Client: The site on this EfeO-type cupredoxin-like domain-containing protein from Vibrio features a tyrosine on a strand, with charged loops nearby. The binder is a nanobody, and both chains are numbered sequentially, with no antibody scheme.

Target: MVNWAKQWAVIALLMASGVAQANIHQWKETEYQTYSDKTHVKFKLINKFSKTAPFYVRIDDKKFPNKLMLSPDQEIELDITFDTPPGITSVKHVCTLMITGEENDYETCTKLTFKRY

Starting nanobody: DVQLQASGGGSVQAGGSLRLSCVASQNVDDDFTLGWYRQVPGSQRERVALIVFRDLYYAGSVEGRFTISRDNAKNSIYLQMNNLKPEDSAVYYCRAKKRGIYWGQGTQVTVSS

Consultant: That tyrosine is the target's Tyr56, which faces the binder's CDR2. All structures and binding changes here are computed, and none is confirmed by measurement.

Client: How does predicted affinity change with D30A+L50P?

Consultant: It falls sharply, and no reliable pose emerges. The binder's Asp30 in CDR1 has no consistent contact, while Leu50 in CDR2 only grazes target Ile99 and Asp105. Proline may distort the backbone, but the mutations are not separated.

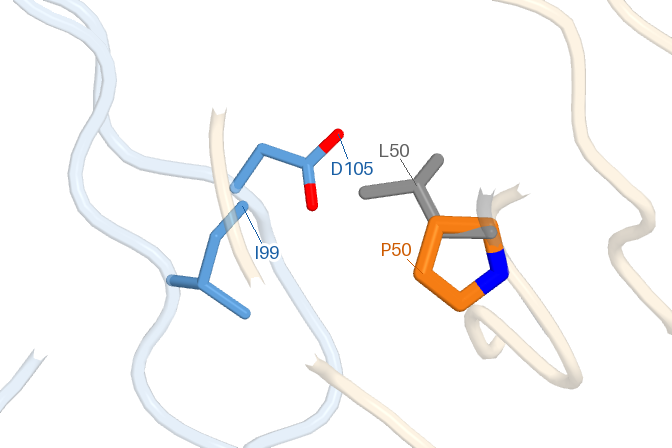
L50P is overlaid on the earlier pose near target Ile99 and Asp105, with the old side chain gray, the new one orange and target residues blue. Each close-up shows one of several predicted models, with close polar atoms joined by dashes; the text counts only contacts that most of the models share.

Client: Does L50F+F53Y reduce affinity?

Consultant: Yes, in the prediction. The binder's Phe50 rests against target Ile99, but Tyr53, also in CDR2, keeps only Pro65 of the Lys63, Phe64 and Pro65 patch that Phe53 covers. Binder Lys97 also loses its salt bridge to Glu107. Either mutation could be responsible.

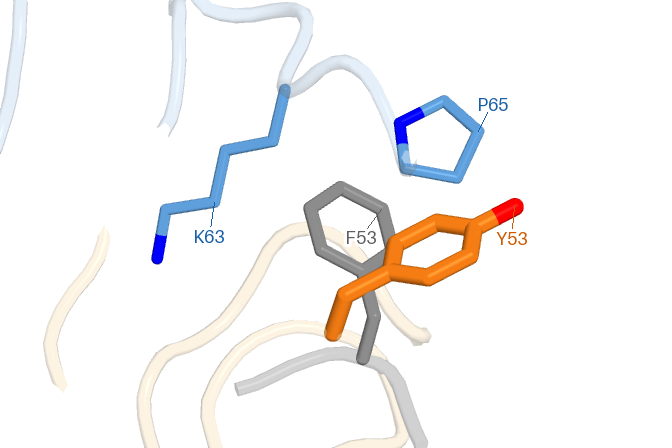
F53Y is shown near target Lys63 and Pro65, with the old binder overlaid on the new pose.

Client: Does F32E+D55Y leave affinity intact?

Consultant: No, predicted affinity drops steeply, and the pose becomes uncertain. In the baseline, our best design so far, CDR1's Phe32 just brushes target Lys63, while CDR2's Asp55 hydrogen-bonds to Tyr56 and pairs with Lys67. Tyrosine cannot replace that charge pairing, though Glu32 may contribute too.

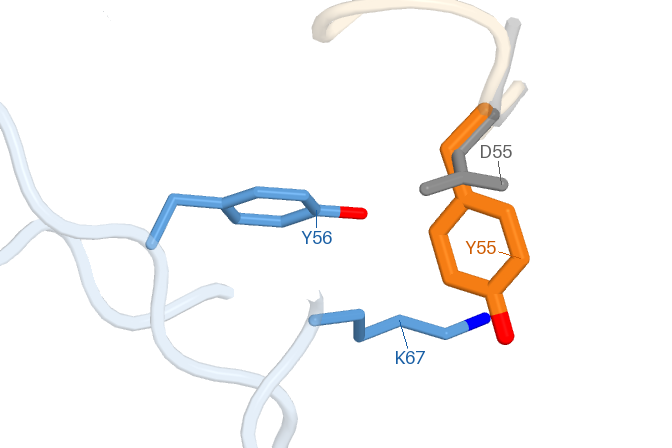
D55Y is overlaid on the earlier pose beside target Tyr56 and Lys67.

Client: Gain, loss or no change from Y57R?

Consultant: A large predicted loss, with no dependable pose. The binder's Tyr57 in CDR2 lies against target Pro54, Tyr56 and Ile99 and hydrogen-bonds to Tyr56. A flexible, charged arginine probably suits this largely nonpolar surface poorly.

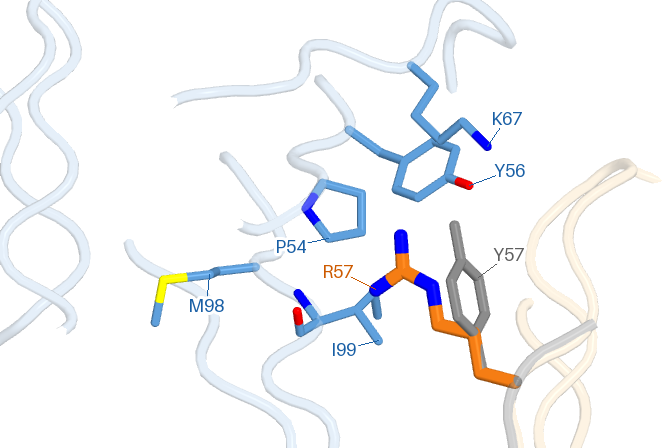
Y57R is overlaid on the earlier pose near target Pro54, Tyr56 and Ile99.

Client: Describe the change resulting from K98L.

Consultant: Predicted affinity rises, and this candidate becomes the baseline. Lysine and leucine at this CDR3 position both lean on target Asp61, so the contacts do not explain the gain. Removing a positive charge near the target's Arg58 may help.

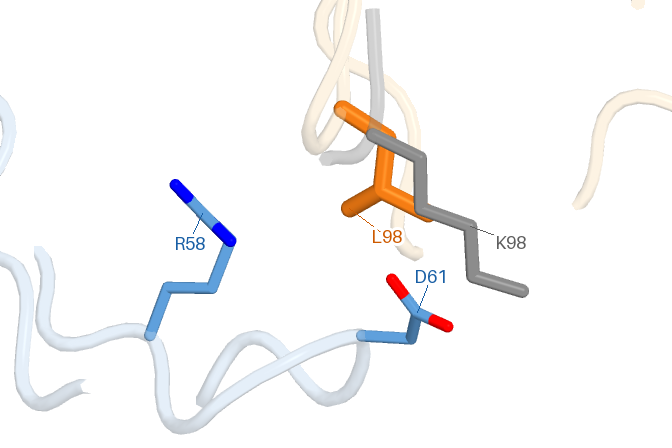
K98L is shown with target Arg58 and Asp61.

Client: Does Y57W weaken binding?

Consultant: Yes, it is predicted to. The binder's Trp57 retains contact with target Pro54 and Ile99 and the hydrogen bond to Tyr56, but no longer packs against Tyr56. A new contact between binder Leu50 and Asp105 does not compensate. Ring shape appears to matter here.

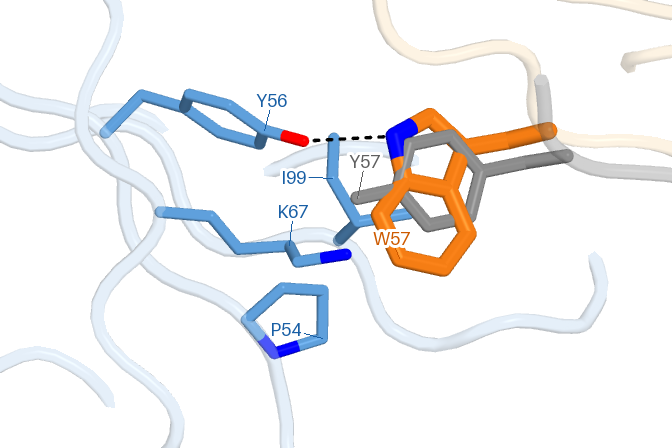
Y57W is shown with target Pro54, Tyr56 and Ile99.

Client: Is affinity preserved with F32Y?

Consultant: Yes, predicted affinity is about the same, and the baseline keeps Phe32. Either ring only skims target Lys63, and the added hydroxyl finds no partner on the target.

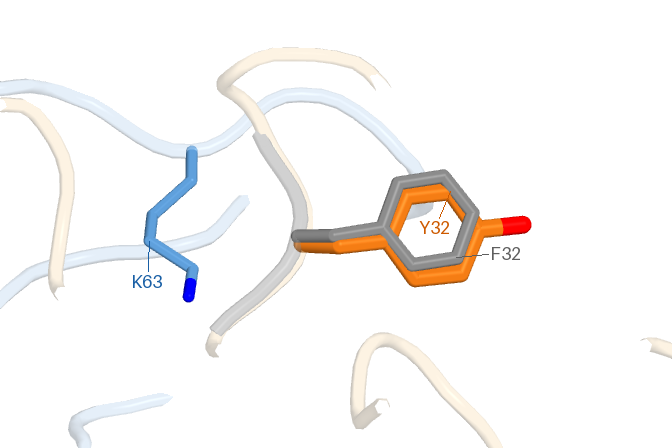
F32Y is shown beside target Lys63.

Client: Gain, loss or no change from F53W+R99H?

Consultant: A predicted loss. The binder's Trp53 keeps target Pro65 but gives up Lys63 and Phe64. In CDR3, His99 escapes Arg99's proximity to the like-charged Arg58, yet trades a salt bridge with Asp61 for a hydrogen bond and packing. Either change could outweigh binder Val52's new contact with Leu97.

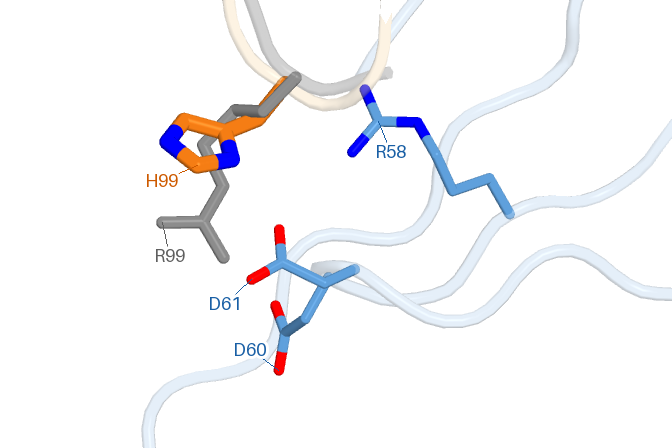
R99H is shown with target Arg58, Asp60 and Asp61.

Client: What happens to predicted affinity with D31N?

Consultant: It rises, so Asn31 joins Leu98 in the baseline. This CDR1 residue keeps its hydrogen bonds with target Lys63, involving the backbone of each, but loses packing and the salt bridge to Lys62. Those contacts do not account for a gain, though shedding negative charge near the target's Asp61 might.

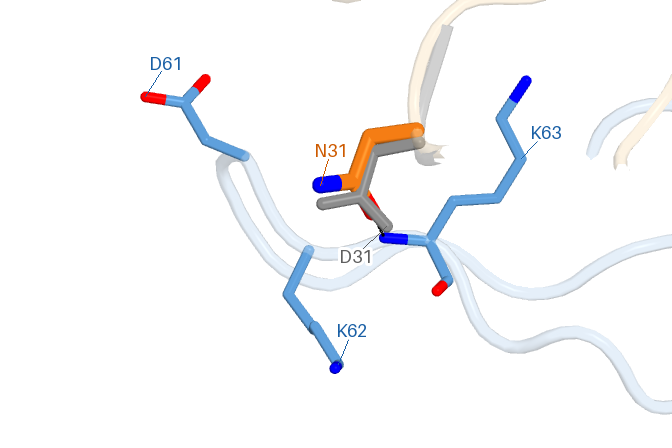
D31N is shown with target Asp61, Lys62 and Lys63.

Client: Does R54E reduce affinity?

Consultant: No, the prediction leaves it roughly as is, and the baseline stands. Neither side chain at this CDR2 position engages the target consistently. The neighbouring binder Asp55 regains a salt bridge with Lys67, without evident benefit.

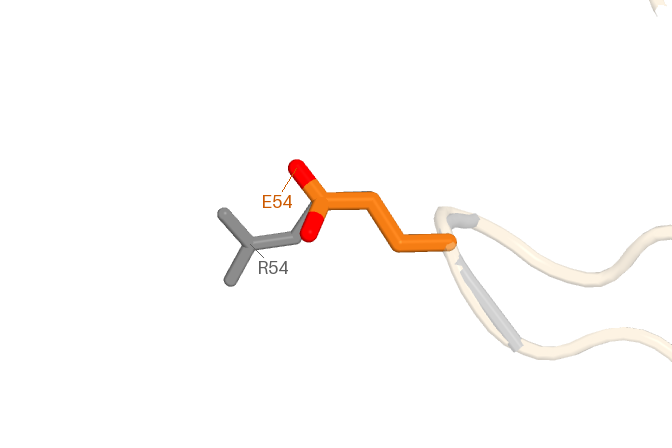
R54E is shown with no target residue close enough to draw.

Client: Does T33Y leave affinity intact?

Consultant: No, predicted affinity drops. CDR1's Thr33 hydrogen-bonds to target Lys63, whereas tyrosine packs against Lys63 and Leu97. Binder Lys97 gains a backbone hydrogen bond to Lys63, but Asn31 loses its bond to that residue's backbone, Arg47 its bond to Gly101, and Arg95 its salt bridge to Asp105. The bulky ring seems to unsettle the polar network.

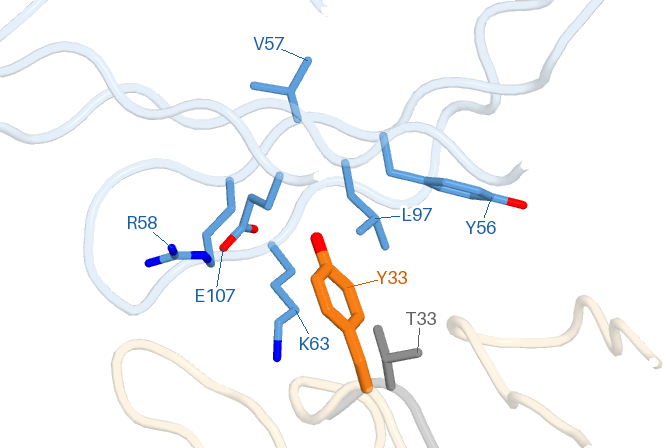
T33Y is shown with target Tyr56, Lys63 and Leu97.

Client: Gain, loss or no change from L50G+D55Y?

Consultant: A large predicted loss. The binder's Leu50 packs against target Ile99 in this baseline, and glycine gives that up, although Val52 moves in. Tyr55 lies against Tyr56 and Lys67 but lacks aspartate's hydrogen bond to Tyr56. Both candidates containing D55Y fare very poorly, which casts suspicion on it without isolating it.

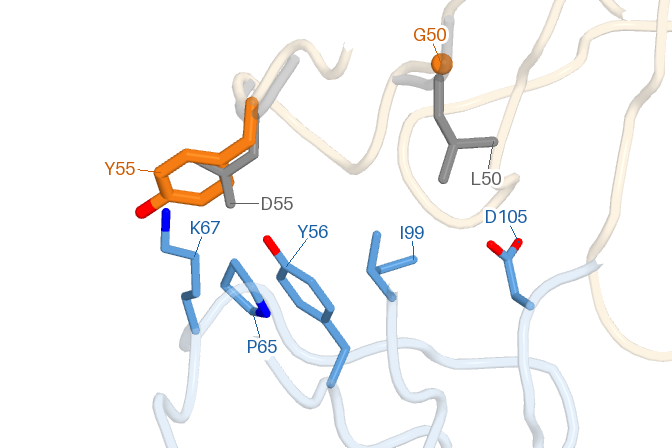
L50G+D55Y is shown with target Tyr56, Lys67 and Ile99.

Client: Describe the change from F53L+R54E.

Consultant: Predicted affinity rises, and both mutations enter the baseline. The binder's Leu53 keeps target Lys63 and Pro65 and exchanges Phe64 for Tyr56, while Glu54 has no stable partner. Binder Asn31 now touches Asp61, Arg47 bonds to Glu102's backbone, and Leu98's backbone bonds to Arg58. Since R54E alone changes little, leucine probably drives the gain, perhaps by fitting more closely than a ring.

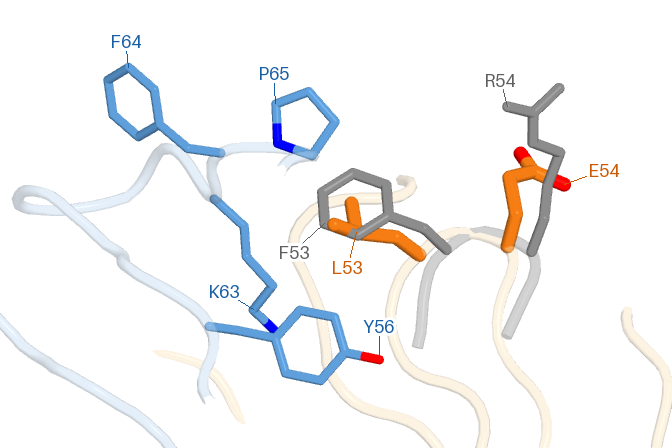
F53L+R54E is shown with target Tyr56, Lys63, Phe64 and Pro65.

Client: Does F32E alone lower affinity?

Consultant: Yes, predicted affinity is lower. Glutamate, like phenylalanine, only grazes target Lys63. Binder Leu98 gains packing on Arg58, but Leu53 leaves Tyr56 and Arg47 loses its bond to Glu102. Since tyrosine is tolerated here, a ring may support the binder's own loop structure.

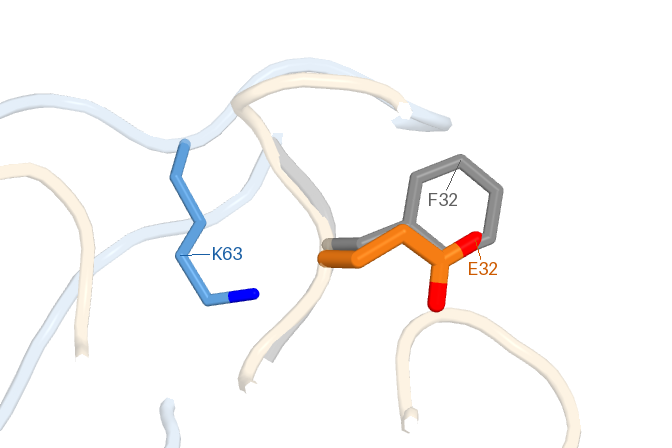
F32E is shown beside target Lys63.

Client: Does affinity hold up with N31Y+L98T?

Consultant: No, it drops in the prediction. The binder's Tyr31 keeps its own backbone bond to target Lys63, but loses asparagine's bond to the Lys63 backbone and its packing on Asp61 and Lys62. Thr98 gives up Asp61 and the bond to Arg58. Binder Asp29 and Phe32 find new contacts, while Thr33 and Arg47 lose hydrogen bonds. The blame cannot be divided between the mutations.

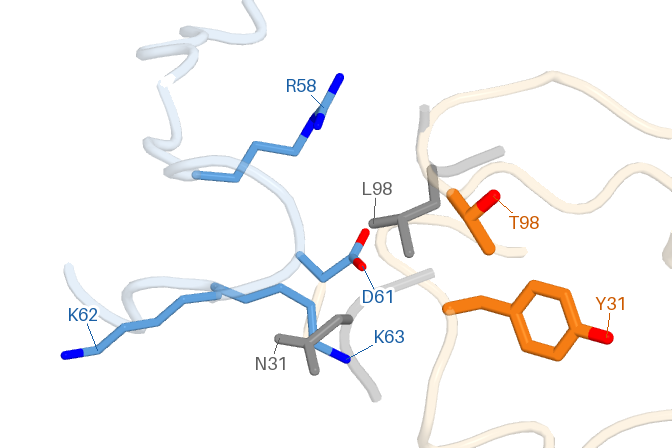
N31Y+L98T is shown with target Arg58, Asp61, Lys62 and Lys63.

Client: Gain, loss or no change from L53V?

Consultant: Essentially no predicted change, so leucine stays. Valine still covers target Lys63 and Pro65, although it misses Tyr56 and binder Leu98 loses its bond to Arg58. Those lost contacts appear dispensable here.

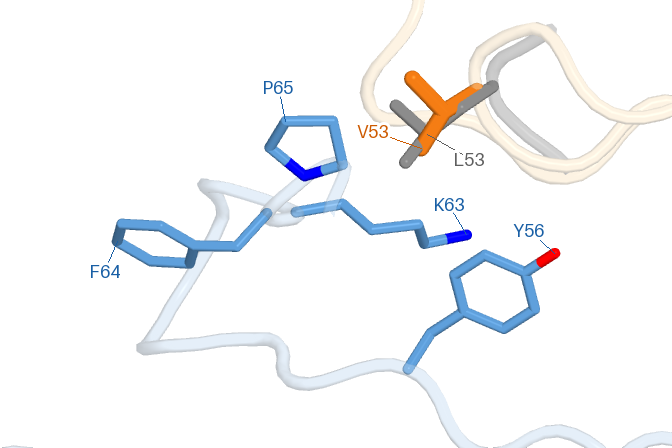
L53V is shown with target Tyr56, Lys63 and Pro65.

Client: How does predicted affinity respond to N31K?

Consultant: It falls. The binder's Lys31 retains its own backbone bond to target Lys63, but loses the bond to the Lys63 backbone and the packing on Asp61 and Lys62. A long positive side chain probably sits poorly beside those lysines.

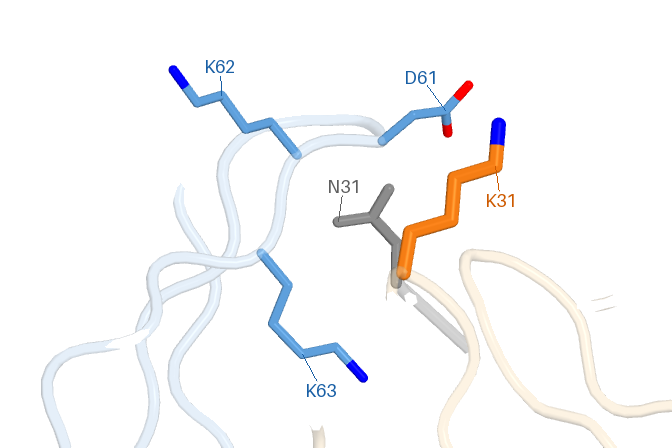
N31K is shown with target Asp61, Lys62 and Lys63.

Client: Which design comes out best overall?

Consultant: The one carrying D31N+F53L+R54E+K98L. It is predicted to bind far better than the start, with a confidently modelled interface.

Final nanobody: DVQLQASGGGSVQAGGSLRLSCVASQNVDDNFTLGWYRQVPGSQRERVALIVLEDLYYAGSVEGRFTISRDNAKNSIYLQMNNLKPEDSAVYYCRAKLRGIYWGQGTQVTVSS

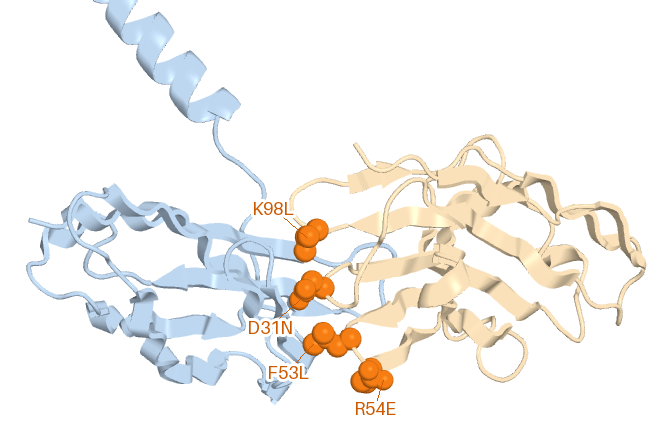
The final complex shows the target in pale blue, the binder in pale orange and the side chains that differ from the start as orange spheres.

Client: What does this target want from a binder?

Consultant: The predictions favor a close fit around the target's Tyr56. On the binder, that means tyrosine at 57 and leucine or valine at 53, against target Lys63 and Pro65. Leu50 and Asp55 look worth keeping, although neither is mutated alone, while position 54 accepts either charge.

Along target Lys63, they favor the binder's small hydrogen-bonding Asn31 and Thr33, with an aromatic ring at 32. In CDR3, they prefer leucine to lysine at 98, beside target Arg58 and Asp61. The best model also pairs binder Arg95, Lys97 and Arg99 with Asp105, Glu107 and Asp61 respectively, while framework Arg47 grips the backbone of the target's Thr100 to Glu103 loop.

They disfavor arginine or tryptophan at binder position 57, lysine at 31, glutamate at 32 and tyrosine at 33. Larger rings at 53 and tyrosine at 55 are also suspect, though that evidence comes only from paired mutations.